An arginine projecting from a helix was the landmark of this site on the target, an ArsR-family transcriptional regulator from Cohaesibacter marisflavi. The binder was a nanobody, numbered here sequentially along its chain. Every structure, and every gain, loss or tie in binding, was computed rather than measured.

Target: MFAALSSPVRLRILLWLLEPRAHFPEQQDGDLVDDGVCVGFITEKIGLTQPTVSAHMKKLAEAELVTSKRIGNWIFYRPQRKKLKILGNWLLCAADNSSVENSTK

Starting nanobody: QVQLVESGGGLVQPGGSLRLSCAASGFTFSKTEMNWYRQVPGQGLEWVTSIFATGIALYADSVKGRFTVSRDNPKSTVSLQMNSLKPEDTGVYYCMADLGGQGGGKHWGQGTQVTVSS

Predicted structure:
Amino acid sequence: MFAALSSPVRLRILLWLLEPRAHFPEQQDGDLVDDGVCVGFITEKIGLTQPTVSAHMKKLAEAELVTSKRIGNWIFYRPQRKKLKILGNWLLCAADNSSVENSTK
Amino acid sequence: QVQLVESGGGLVQPGGSLRLSCAASGFTFSKTEMNWYRQVPGQGLEWVTSIFATGIALYADSVKGRFTVSRDNPKSTVSLQMNSLKPEDTGVYYCMADLGGQGGGKHWGQGTQVTVSS
């Protein structure tokens, strides 16, 4: 959803989640890729309050750009890579000045 | 040893331009997210812009359309072109390297003063 991506904060977080090993240290409670990045690490990295970060993550989740998983007392977020790939393919087809029929192959 | 050295600050009139530079060493620059923050008088530290290893740049809403961040990986340098400067842009500008995935945390330069005043 484009509204979810209009925030530089949400874009920054999403880019981190897409390459979590490049941006976050190892977690003890879950794997950065398989389980996702805990909200505590996201909050520490972005430097905003946790309620503010949680509100941003809710907007990303509502746009189906991330999913959440609870492990113990902590919430972990993963990017929805398939959804992002579908959006990216649509944009590439549109940018090629192609008809919609080219994107349906 | 991580080193970040900012330069290019100064006094400029409203509507003017400045170009800041940050020379980096002691880490793998080409794989590192580089950032600019500023300390505005009477406010906390404010994120200004980030440039990812891929070259993707993100900007705070307050500077979009006026500021442009760029990186030169062979020279290990990140630059910030600041156009249409306003008095509210006055502050100390810091370069920051985020080595989170490398286990090193955030590293900050000493800062460079930008003053926008008549």

That arginine, target R12, initially formed a salt bridge with binder E33 and hydrogen bonds with N35, Y37 and S50. The binder's CDR2 lay against target L11, L15 and W16, while CDR3 reached A22 and K45. Each trial was compared with the parent, the best design up to that point.

## Trial 1: G101R

Binder G101, in CDR3, shared a backbone-to-backbone hydrogen bond with target A22. With G101R, predicted affinity decreased sharply. No reliable pose emerged, perhaps because so close a backbone approach left little room for arginine.

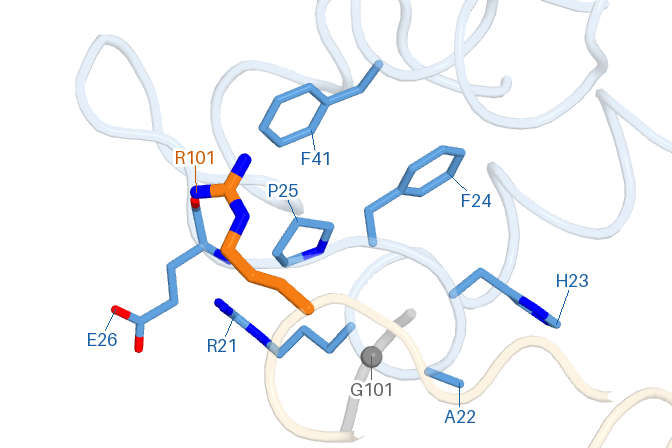
G101R overlaid on the parent's pose near target A22 and H23, with the old side chain gray, the new one orange and target residues blue. Only one of the repeated predictions is pictured each time, with dashes for its possible hydrogen bonds; the discussion ignores those that don't recur across predictions.

## Trial 2: G101S

G101S put a much smaller side chain on the same A22-bonded residue. Relative to the parent, modelled binding deteriorated greatly. Serine only grazed target R21 through F24, and binder N35 and F52 lost their contacts with R12. In this setting, even a small addition seemed to shift the binder.

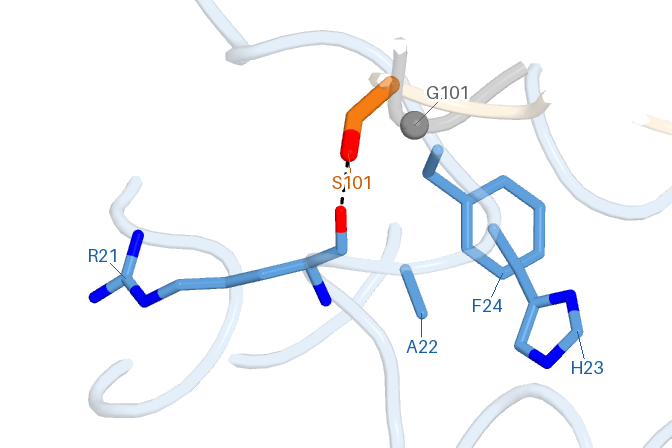
G101S beside target R21, A22, H23 and F24.

## Trial 3: N35W/G101Y

This pair replaced binder N35, the CDR1 partner of target R12, along with the glycine bonded to A22. The computed verdict was a badly impaired binder, with no dependable pose. Either large ring could have crowded the interface.

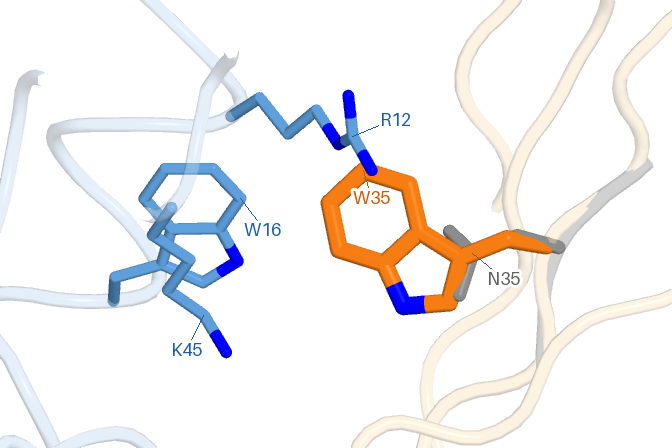
N35W overlaid on the parent's pose near target R12, W16 and K45.

## Trial 4: G101M

G101M offered a flexible, uncharged side chain at the backbone contact with target A22. It was predicted to worsen binding severely and gave no trustworthy pose. Arginine's charge was therefore unlikely to have been the whole problem in trial 1.

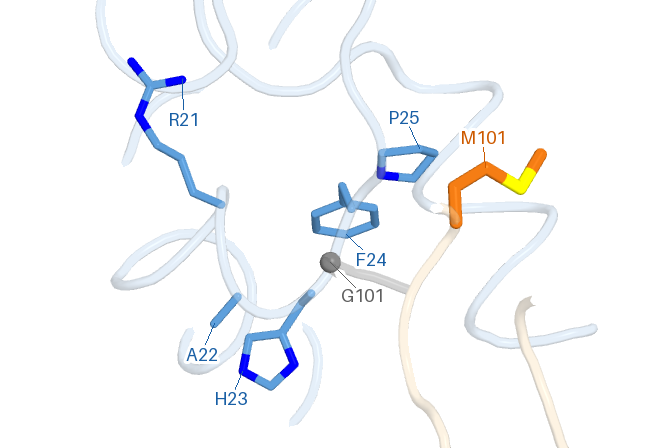
G101M overlaid on the parent's pose near target R21 through P25.

## Trial 5: F52M/G101S

Binder F52, in CDR2, packed against target R12, L15, W16 and H23, while G101 bonded to A22. Replacing both weakened the modelled interaction. Methionine retained only L15, serine skimmed R21 through P25, and binder Y37 lost its bond to R12. The drop was milder than with G101S alone, which the contacts did not explain.

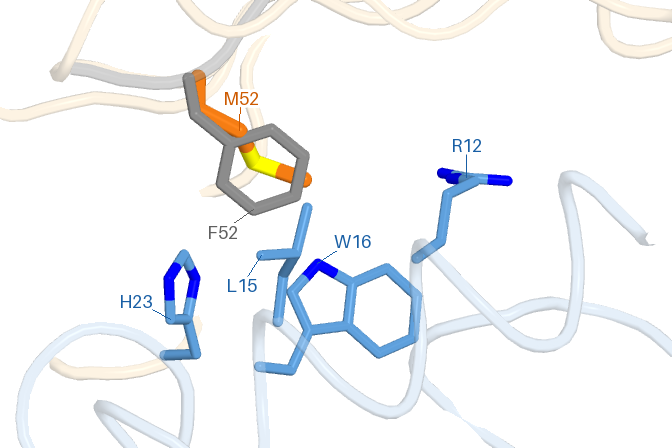
F52M among target R12, L15, W16 and H23.

## Trial 6: N35Y/Y59L

Binder N35 hydrogen-bonded to target R12, whereas Y59 in CDR2 only brushed P8. The double variant's predicted affinity fell steeply, and its pose was uncertain. As in trial 3, a ring at 35 may have crowded R12, but neither trial isolated that replacement.

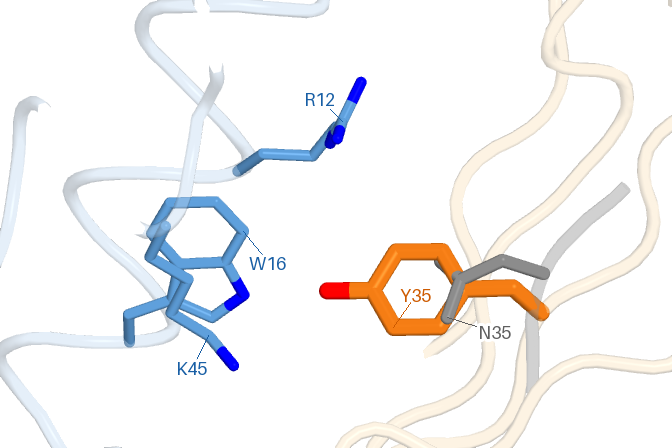
N35Y near target R12, W16 and K45.

## Trial 7: S50Q/F52H

In the binder's CDR2, S50 hydrogen-bonded to target R12 and F52 covered the adjacent hydrophobic patch. With both replaced, computed binding deteriorated markedly, leaving no credible pose. Glutamine might have been too long, or histidine too polar.

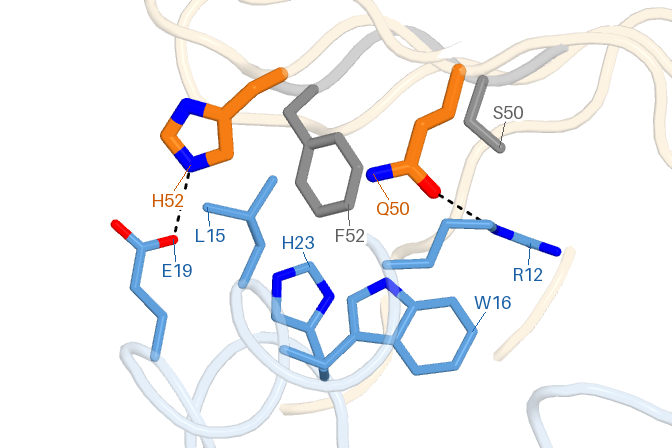
S50Q/F52H near target R12, L15, W16 and H23.

## Trial 8: G100F

Binder G100, in CDR3, made only glancing contact with target H23, F24 and P25. G100F was judged an improved binder in the prediction and became the parent. The ring packed against F24, P25, F41, E44 and K45, and G101 now bonded to the backbone of H23. Burying this largely nonpolar surface apparently outweighed the loss of R12 contacts from binder N35, Y37 and F52.

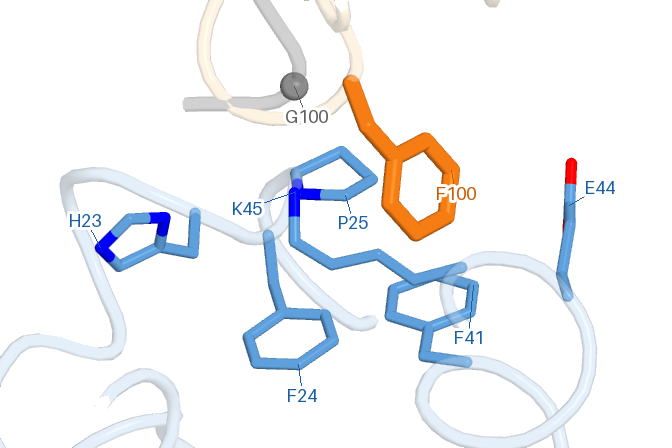
G100F against target F24, P25, F41, E44 and K45.

## Trial 9: F52D

Binder F52 now rested on target L15, W16 and H23. F52D was predicted to worsen binding drastically, and no pose could be assigned with confidence. A short carboxylate was probably a poor cover for leucine and tryptophan, even with R12 nearby.

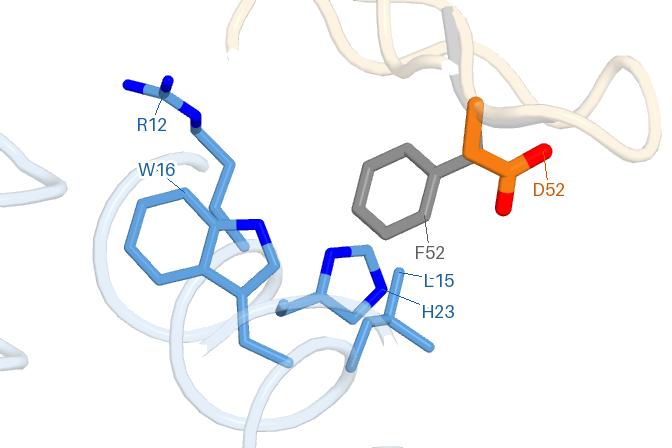
F52D overlaid on the parent's pose near target R12, L15, W16 and H23.

## Trial 10: G101D

In this parent, binder G101 hydrogen-bonded to the backbone of target H23. G101D greatly weakened the computed interaction. Aspartate packed against A22 and H23 without keeping that bond, so it may have buried a charge with no compensating partner.

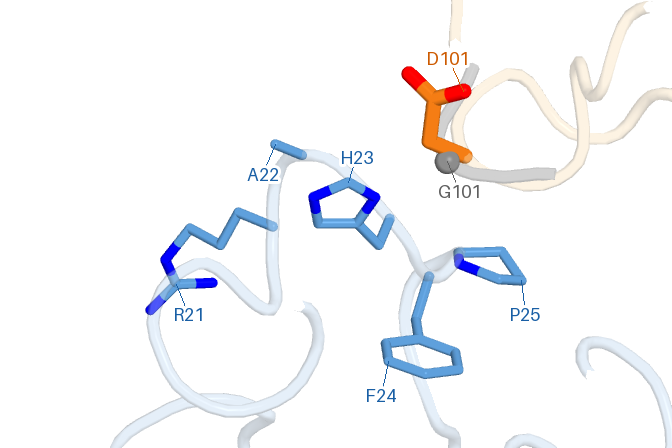
G101D beside target R21 through P25.

## Trial 11: S50D/F100V

Binder S50 hydrogen-bonded to target R12, and F100 spanned the patch around F24 and F41. With both replaced, predicted affinity was roughly maintained, and the parent stayed. Aspartate formed a salt bridge with R12, but valine reached only H23, F24 and P25. Binder E33 gained contacts with W16 and H23 while losing its salt bridge to K45, and L58 and D61 also shed contacts. Gains and losses may have cancelled.

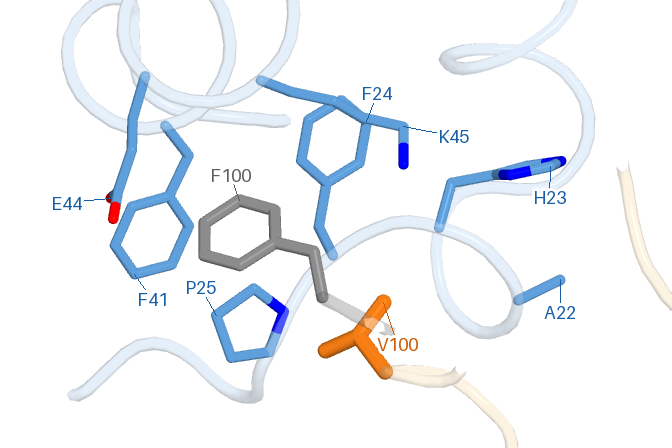
F100V near target H23, F24, P25 and F41.

## Trial 12: I56L

Binder I56, in CDR2, lay in marginal contact with target L15. After I56L, modelled binding was essentially unchanged, and the replacement was not kept. Leucine did pack against L15, but that contact seemed to add little.

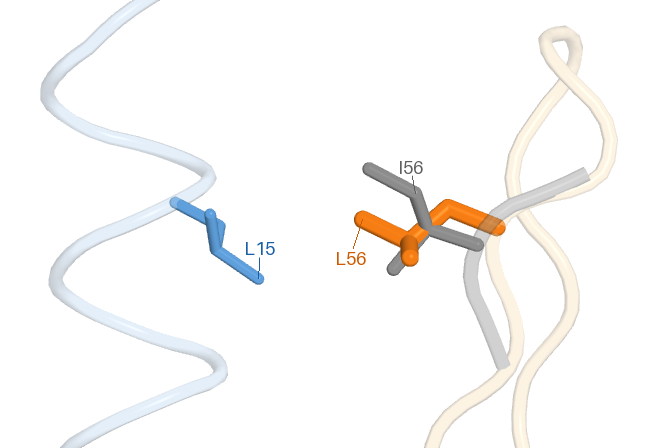
I56L beside target L15.

## Trial 13: L58V/G101S

Binder L58, in CDR2, packed against target L11, R12 and L15, while G101 bonded to the H23 backbone. The computed verdict was an improved binder, and both replacements entered the parent.

Valine contacted P8, L11 and R12. Serine hydrogen-bonded to the A22 backbone and packed against H23 and F24. Binder E33 gained a bond to H23, although S50 lost its bond to R12 and K106 its packing on K45. Given trial 2, serine's fit probably depended on F100, V58 or both, and neither new replacement could be credited alone.

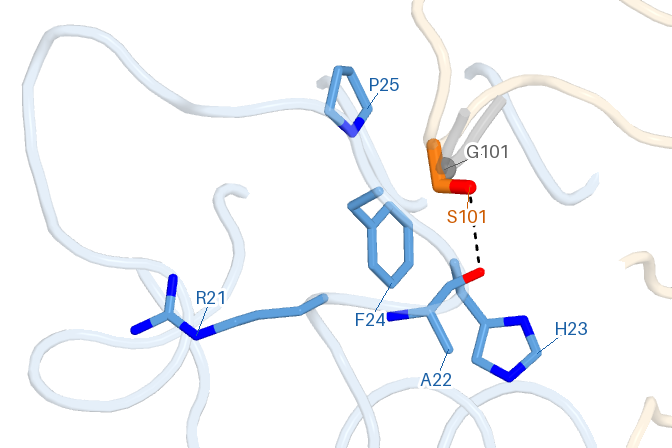
G101S beside target A22, H23 and F24.

## Trial 14: I56R

Binder I56 still only grazed target L15. I56R was predicted to worsen binding substantially. Arginine grazed L15 too, so the contacts offered no explanation, though added positive charge may have been unwelcome near an already basic site.

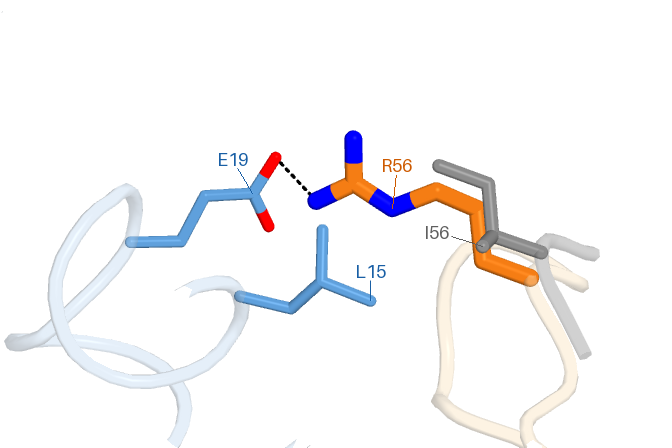
I56R near target L15 and E19.

## Trial 15: E33L/F52L

Binder E33, in CDR1, hydrogen-bonded to target W16 and H23 and formed a salt bridge with K45, while F52 packed against L15, W16 and H23. Two leucines greatly weakened the modelled interaction, leaving no reliable pose. Losing either the polar network or the aromatic face could have been responsible.

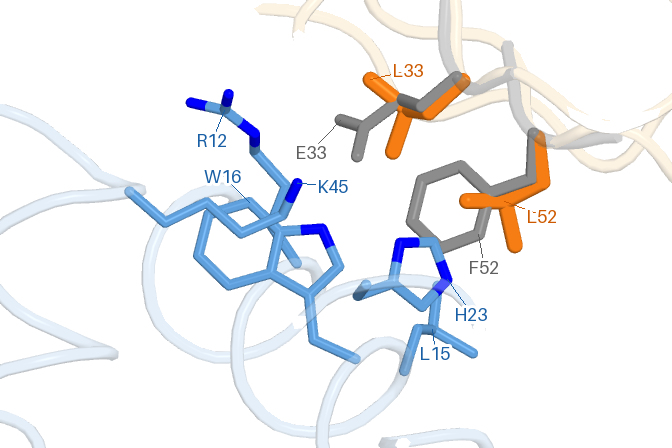
E33L/F52L overlaid on the parent's pose near target L15, W16, H23 and K45.

## Trial 16: S50D

By now binder S50 hardly reached target R12. With S50D, predicted affinity increased, and this variant became the parent. Aspartate packed against R12 and formed a salt bridge with it, binder N35 regained its R12 bond, and E33 packed against W16. A short acid evidently suited the arginine, suggesting that F100V had offset a similar benefit in trial 11.

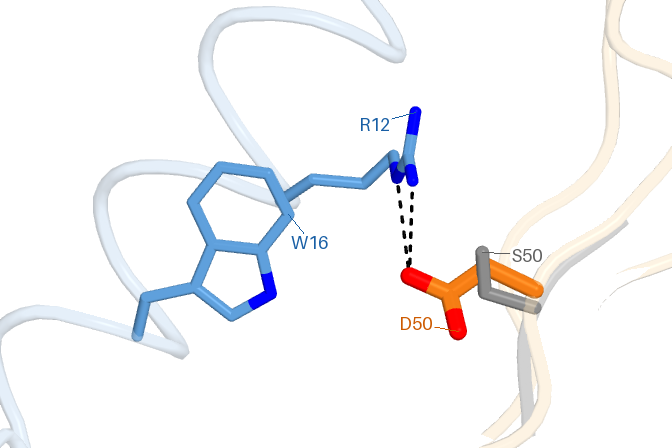
S50D near target R12 and W16.

## Trial 17: F100P

Binder F100 packed against target F24, P25, F41, E44 and K45. With F100P, computed binding deteriorated, and the parent was retained. Proline, like valine, reached only H23, F24 and P25. Binder E33 gained packing on H23, but S101 lost its contacts, perhaps because proline constrained the loop.

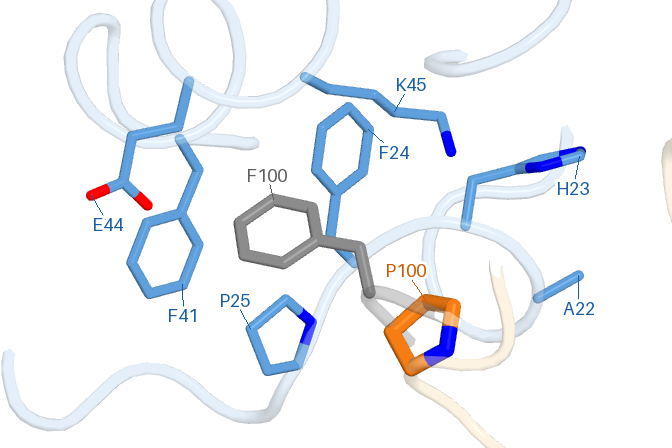
F100P near target H23, F24, P25 and F41.

## The resulting design

The best design was the trial 16 variant, carrying S50D/L58V/G100F/G101S. It was predicted to bind far better than the starting nanobody, with a confidently modelled interface.

Final nanobody: QVQLVESGGGLVQPGGSLRLSCAASGFTFSKTEMNWYRQVPGQGLEWVTDIFATGIAVYADSVKGRFTVSRDNPKSTVSLQMNSLKPEDTGVYYCMADLFSQGGGKHWGQGTQVTVSS

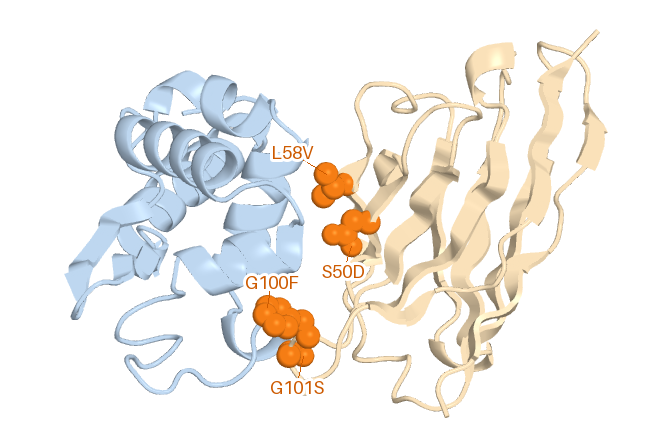
The final complex, with the target pale blue, the binder pale orange and the side chains that differ from the start as orange spheres.

The predictions favored a short acid at binder position 50 against target R12, supported by N35, and a large hydrophobic ring at 100 reaching across F24 and P25 to F41. They favored keeping F52 over L15, W16 and H23, and aliphatic residues at 56 and 58. The final model also used binder W47 against P8 and R12, E33 against W16 and H23, and the acids E33 and D98 against K45. Position 101 called for glycine or, with F100 and V58 present, serine. The replacements to avoid were larger or charged residues at 101, aspartate at 52, arginine at 56 and proline at 100, and probably bulky rings at 35, though those were only tried in pairs.